Engineer: The target is a Kazal-like domain-containing protein from Halioglobus sp.

Target sequence: MRTLCTLAASLLLVACATQPQATTECSEPRSLVCTREFRPTCGVLKTGGTREFASPCTACADEAVTGYIPGPCPQ

Starting minibinder: SIYMIIYMADKRAHKLALKVVQNKHNPKMRKKLRKELKALKKFLQDLLKKAKESGEDDEEAIEMIEEIIEYIENILQYLQ

Here is the predicted structure of the unmutated complex.
């Protein structure tokens, strides 16, 4: 067994597999109108990766977002 | 009209909110955005004063301005 990453391959696999996962999926249909709520939200993108948003509503209004994690993106 | 001014200020506040969260690790941008938010807050506080002094209090406009000010204050708290 290559330990290449026994840590590094494990770390690489974990890094690839540890893309942040949404704790809440965006509902359909998406709301295009959002209240004046400032609640930093981490949007999870369809393409993988994350993006910062100012609220859950604004995150789910972005068609590239599938779901979100409350609070700023972990990083 | 006052509603146009409120609308434009609301759009500005939302744009600044997005910039704040997208630049959370950039000290130079945080400082710049804090200044811009404080300026917008002051503009809205002055607008609120004028709206209350108009002699025909437009409670809807006043409430809208107050909500935007509160929104900005929440963003400024985040920037502390």
């Amino acid at each position: 067994m290559r330990t290449l990453c026994t840590l590094a391959a494990s770390l690489l696999l974990v890094a690839c597999a540890t893309q942040p996962q949404a704790t809440t999926e965006c509902s359909e249909p998406r709301s295009l109108v959002c209240t004046r709520e400032f609640r930093p939200t981490c949007g999870v993108l369809k393409t993988g990766g994350t993006r910062e948003f100012a609220s859950p509503c604004t995150a789910c209004a972005d068609e590239a977002v599938t779901g979100y994690i409350p609070g700023p993106c972990p990083q | 009209s006052i509603y146009m001014i409120i609308y434009m200020a609301d759009k500005r506040a939302h744009k600044l909110a997005l910039k704040v969260v997208q630049n959370k690790h950039n000290p130079k941008m945080r400082k710049k955005l804090r200044k811009e938010l404080k300026a917008l807050k002051k503009f809205l506080q002055d607008l609120l004063k004028k709206a209350k002094e108009s002699g025909e209090d437009d409670e809807e406009a006043i409430e809208m301005i107050e909500e935007i000010i509160e929104y900005i204050e929440n963003i400024l708290q985040y920037l502390q």

All structures and binding outcomes here are computed, not measured.

Is Ala17Val with Glu67Asp expected to increase the binder's affinity?

Analyst: No, a large decrease is expected. In the starting design, our baseline, Ala17 on helix 1 rests against target Phe38, and Glu67 on helix 3 forms a salt bridge with target Arg36. The variant has no reliable bound arrangement. Branched valine may crowd the ring, but the two substitutions cannot be separated.

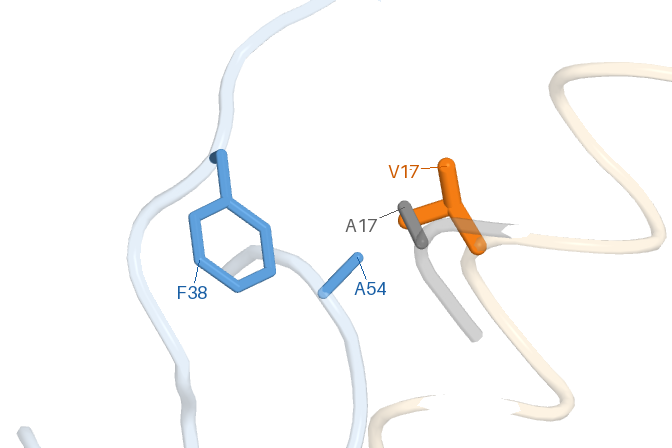
Ala17Val beside target Phe38 and Ala54, with the old side chain gray, the new one orange and target residues blue. Throughout, dashed lines are the polar contacts of just the one model drawn; a bond that most other predictions lack is treated as absent in the text.

Engineer: What do His25Arg and Asn74Asp do to affinity?

Analyst: Predicted affinity holds steady, so the baseline stays. In the binder's loop, arginine lies against target Gln75, which histidine only grazes. Binder position 74 remains at the fringe of target Phe38.

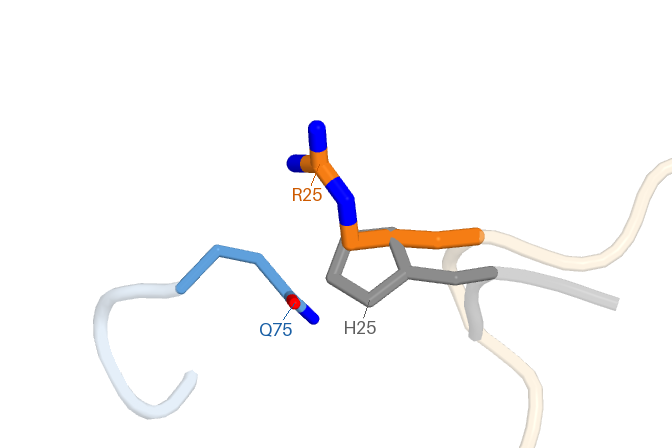
His25Arg beside target Gln75.

Engineer: Is Val21Pro with Gln22Asn a gain, a loss or neutral?

Analyst: A predicted loss. Val21 on helix 1 nestles against target Phe38, Pro40, Glu52 and Phe53. Proline trades the first two for target Ala54, while Asn22 loses a faint contact with target Glu52. Binder Ala17 also leaves target Phe38 as contacts rearrange, suggesting that proline distorts the helix.

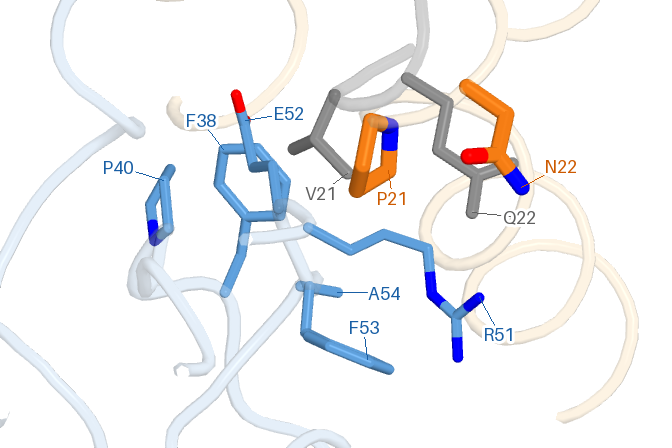
Val21Pro and Gln22Asn near target Phe38, Pro40, Glu52 and Phe53.

Engineer: After Glu67Asp and Tyr71Lys, does the binder attach better?

Analyst: No, it is predicted to attach less well. On helix 3, Asp67 loses the salt bridge to target Arg36. Tyr71 spans target Arg36, Glu37 and Phe38, whereas lysine touches Phe38 and hydrogen-bonds to the Arg36 backbone. Losing either the charge pair or the broad aromatic surface could explain the decline.

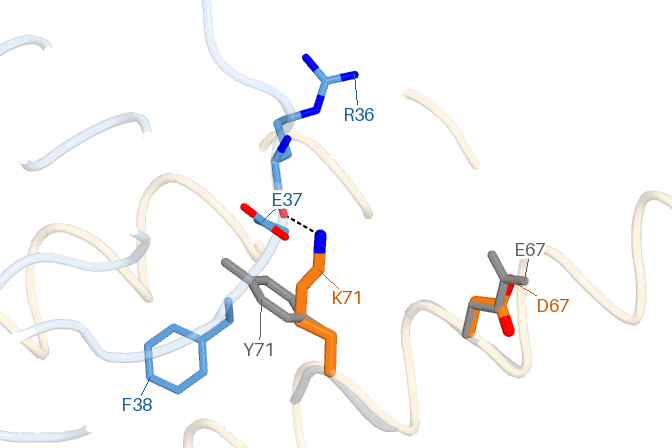
Tyr71Lys and Glu67Asp near target Arg36, Glu37 and Phe38, with the old binder overlaid on the new pose.

Engineer: Would Asn26Asp, Ala51Leu, Ile75Met and Gln77Glu together be preferred over the baseline?

Analyst: No, neither design is predicted to bind better. Binder positions 26, 51 and 77 make no lasting target contact. At 75, methionine meets target Phe38 as isoleucine does, one hydrophobic side chain standing in for another.

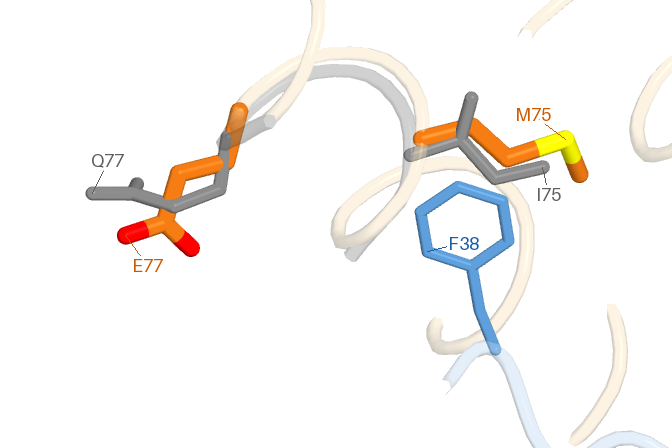
Ile75Met and Gln77Glu with target Phe38.

Engineer: Are His14Arg, Lys19Leu, His25Arg and Ile75Met expected to increase affinity?

Analyst: Yes, an increase is expected, and all four enter the baseline. His14 on helix 1 only brushes target Thr35 and Arg36. The longer arginine hydrogen-bonds to the backbone of target Cys34, despite the nearby positive charge of Arg36. Binder Arg25 bonds to the backbone of target Gln75, Met75 stays against target Phe38, and Leu19 makes no steady contact. His25Arg and Ile75Met each appear in a neutral round, so Arg14 is the likeliest contributor, though it is not isolated.

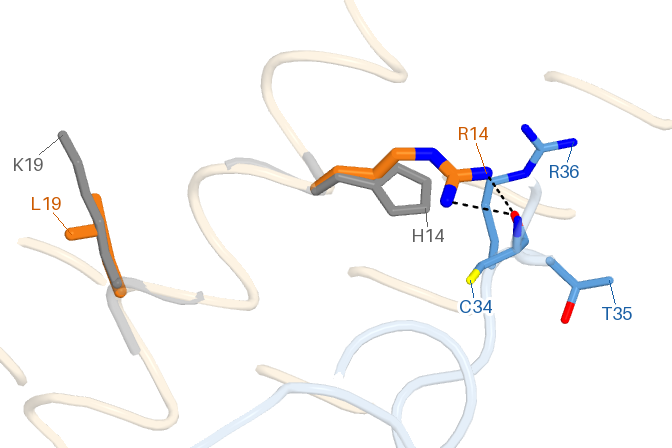
His14Arg and Lys19Leu with target Cys34, Thr35 and Arg36.

Engineer: How do Arg14Glu and Glu67Asn affect affinity?

Analyst: They lower predicted affinity sharply. Glu14 gains a salt bridge to target Arg36 but gives up the bond to target Cys34, while Asn67 loses its own bridge to Arg36. The new charge pair apparently cannot repay those losses.

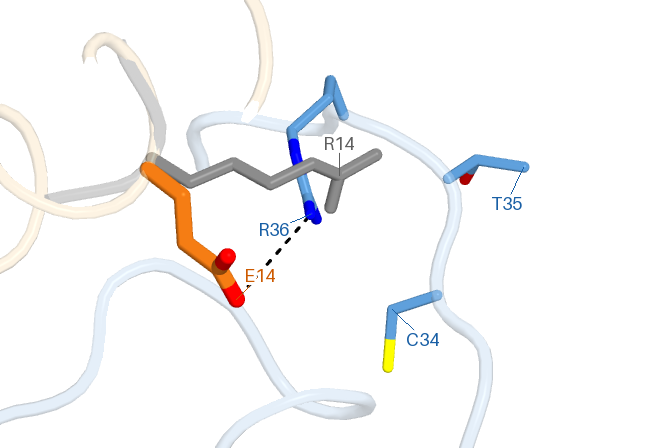
Arg14Glu beside target Cys34, Thr35 and Arg36.

Engineer: Label Met75Leu with Tyr78Val as gain, loss or neutral.

Analyst: A large predicted loss. Near the end of helix 3, Met75 and Tyr78 both cover target Phe38, and the tyrosine also reaches target Pro40. The branched replacements may fit poorly there, but without a dependable model of the complex, the cause is uncertain.

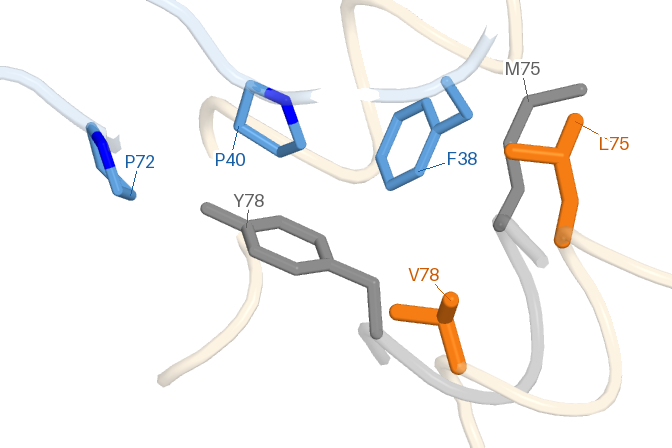
Tyr78Val and Met75Leu near target Phe38, Pro40 and Pro72.

Engineer: Does the binder attach better with Arg25Phe, Met64Glu, Tyr71Lys and Met75Arg?

Analyst: No, predicted attachment is far weaker, and its placement is unclear. Phenylalanine cannot supply Arg25's side-chain hydrogen bond to target Gln75. Binder Tyr71 and Met75, both against target Phe38, become positively charged, probably spoiling a hydrophobic patch. Met64 only skims target Arg36, and its replacement cannot be judged separately.

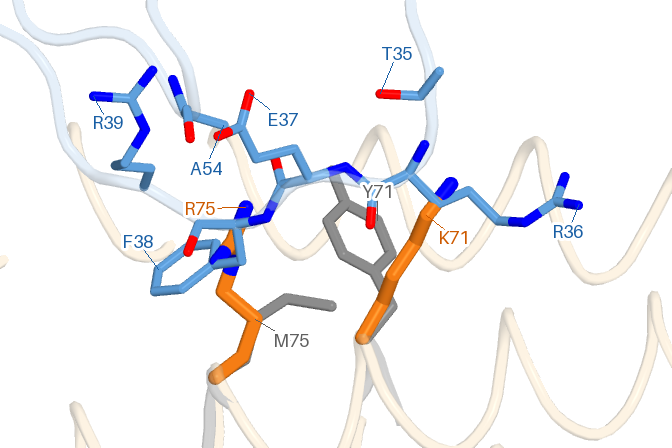
Tyr71Lys and Met75Arg, overlaid on the baseline pose, near target Arg36, Glu37 and Phe38.

Engineer: Would a variant with Arg14Lys, Ala17Ser, Met75Ile and Tyr78Arg be preferred?

Analyst: No, the baseline is predicted to bind far better. The substitutions replace the arginine bonded to target Cys34 and alter the residues around target Phe38, where serine and arginine add polarity. Either effect could matter, but no trustworthy bound structure emerges to distinguish them.

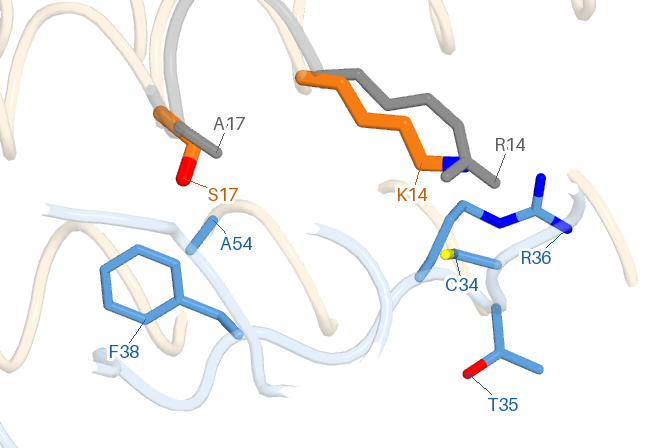
Arg14Lys and Ala17Ser, overlaid on the baseline pose, near target Cys34, Arg36 and Phe38.

Engineer: Should we expect higher affinity from Arg14Leu and Arg25Lys?

Analyst: No, a large decrease is expected. Leu14 has no side-chain donor for the backbone of target Cys34 and loses steady contact. Lys25 keeps its charge but merely grazes target Gln75. With no other contact changes, the lost backbone hydrogen bonds are the likely cause.

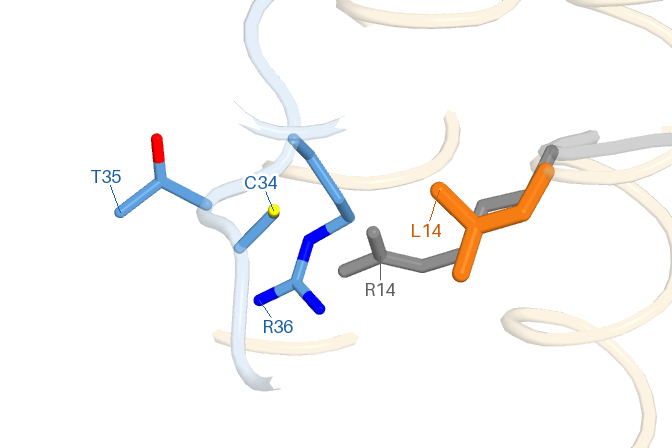
Arg14Leu with target Cys34, Thr35 and Arg36.

Engineer: What happens to affinity with Arg14Lys, Arg25Leu, Ile68Leu and Tyr71Gln?

Analyst: It is predicted to fall steeply. Binder positions 14 and 25 lose their bonds to the target backbone, hinting that positive charge alone is insufficient at 14. Leu68 and Gln71 still lie against target Arg36, but glutamine drops the tyrosine's contacts with target Glu37 and Phe38.

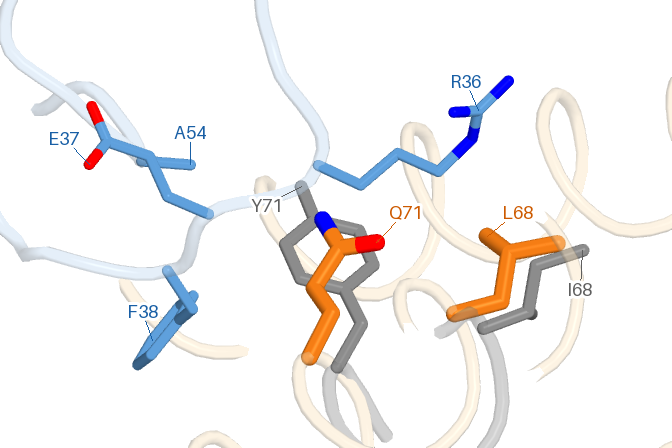
Tyr71Gln and Ile68Leu near target Arg36, Glu37 and Phe38.

Engineer: Is Arg14Gln with Tyr78Leu a gain, a loss or neutral?

Analyst: A large predicted loss. Gln14 can donate hydrogen bonds but misses target Cys34, perhaps for lack of arginine's long, broad-ended side chain. Leu78 keeps target Phe38 and loses target Pro40, while binder Val20 slips off Phe38. Either substitution could be responsible.

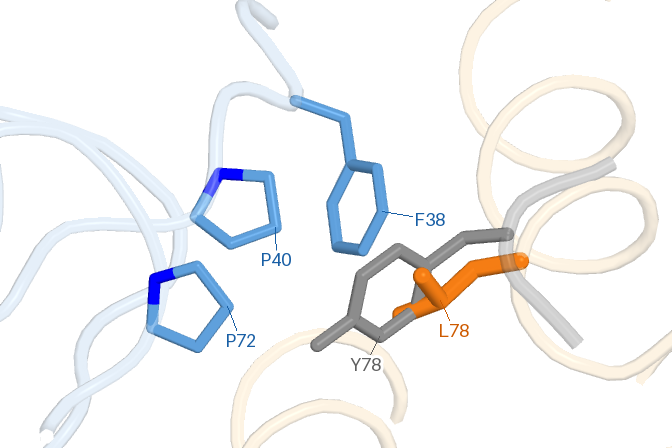
Tyr78Leu near target Phe38, Pro40 and Pro72.

Engineer: After Met64Glu and Tyr78His, does the binder attach better?

Analyst: Yes, it is predicted to attach better, and both join the baseline. On helix 3, Glu64 turns a glancing contact with target Arg36 into a salt bridge, alongside those from binder Asp10 and Glu67. His78 keeps target Phe38 but releases Pro40. Binder Lys24 also regains packing against target Glu52 and a bond to the backbone of target Cys73. The added charge pair plausibly helps, though neither substitution is tested alone.

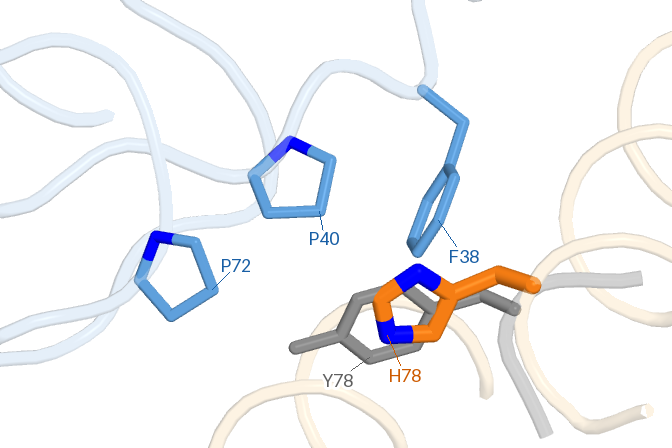
Tyr78His near target Phe38, Pro40 and Pro72.

Engineer: Would Arg25Lys, Glu64Lys, Glu67Asp and His78Asn together be preferred over the baseline?

Analyst: No, predicted binding is about equal, so the baseline stays. Here Lys25 keeps the bond to target Gln75, Asp67 the bridge to target Arg36, and Asn78 the contact with target Phe38. Lys64 loses its predecessor's bridge to Arg36. The contacts do not explain why that is tolerated, which cautions against crediting Glu64 too heavily.

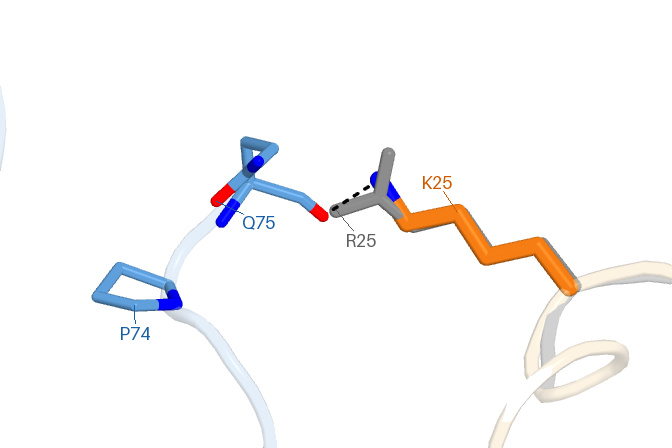
Arg25Lys beside target Pro74 and Gln75.

Engineer: Are Ala17Ile, Glu67Tyr, Ile68Gln and His78Leu expected to increase affinity?

Analyst: No, a large decrease is expected, with no well-defined complex. Target Arg36 loses an acidic partner at binder position 67 and a hydrophobic neighbor at 68. Binder positions 17 and 78 both face target Phe38 in the baseline, and isoleucine may be too bulky for alanine's place.

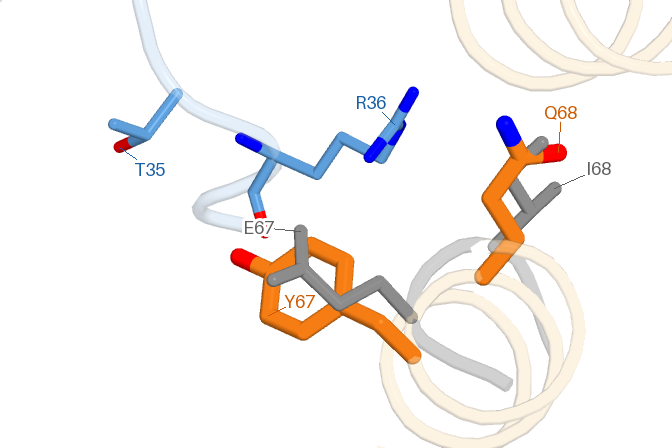
Glu67Tyr and Ile68Gln, overlaid on the baseline pose, near target Thr35 and Arg36.

Engineer: What do Arg14Phe, Ala17Tyr, Glu64Tyr and Glu67Arg do to affinity?

Analyst: They greatly lower predicted affinity and leave the binding geometry unresolved. The side chain bonded to target Cys34 is gone, as are both helix 3 acids paired with target Arg36. Binder Arg67 may repel that arginine, and Tyr17 may collide with target Phe38.

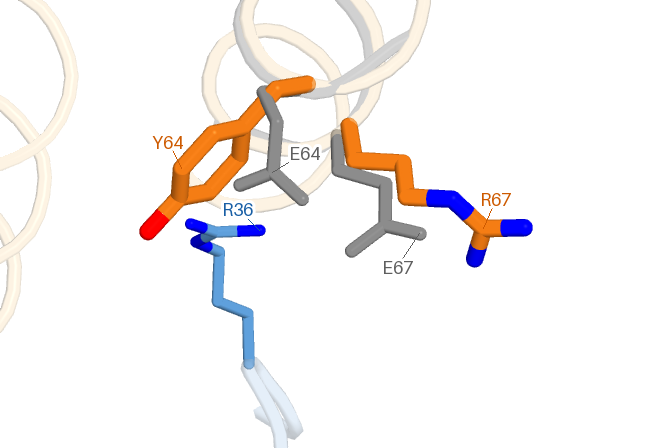
Glu64Tyr and Glu67Arg, overlaid on the baseline pose, beside target Arg36.

Engineer: Which design is best overall?

Analyst: The one carrying His14Arg, Lys19Leu, His25Arg, Met64Glu, Ile75Met and Tyr78His. It is predicted to bind far better than the start, with a confidently modelled interface.

Final sequence: SIYMIIYMADKRARKLALLVVQNKRNPKMRKKLRKELKALKKFLQDLLKKAKESGEDDEEAIEEIEEIIEYIENMLQHLQ

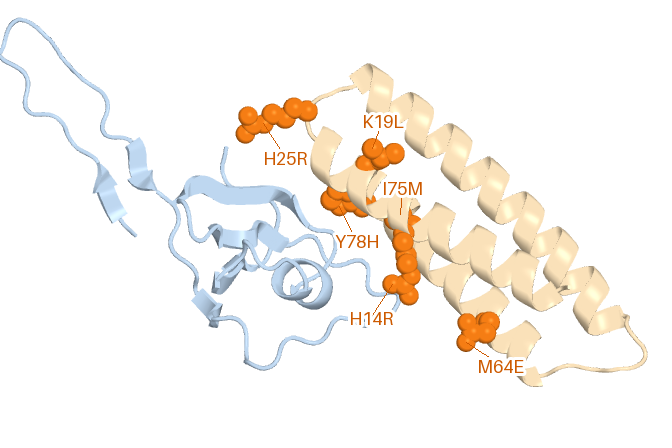
The final complex, with the target pale blue, the binder pale orange and side chains that differ from the start as orange spheres.

Engineer: What does this target want from a binder?

Analyst: The predictions favor a largely hydrophobic cradle for target Phe38, built from binder Ala17, Val20, Val21, Tyr71 and Met75, with histidine or asparagine tolerated at 78. Around target Arg36, they favor acids at binder positions 10, 67 and, less certainly, 64, supported by packing from Ile68 and Tyr71. Long basic side chains reach the target backbone: binder Arg14 to Cys34, Lys24 to Cys73 and Arg25 to Gln75. Lys24 also pairs with target Glu52.

They disfavor enlarging binder Ala17, putting proline at 21, replacing Arg14 or Tyr71, and removing the acid at 67. Every round combines substitutions, so each of these preferences remains an inference.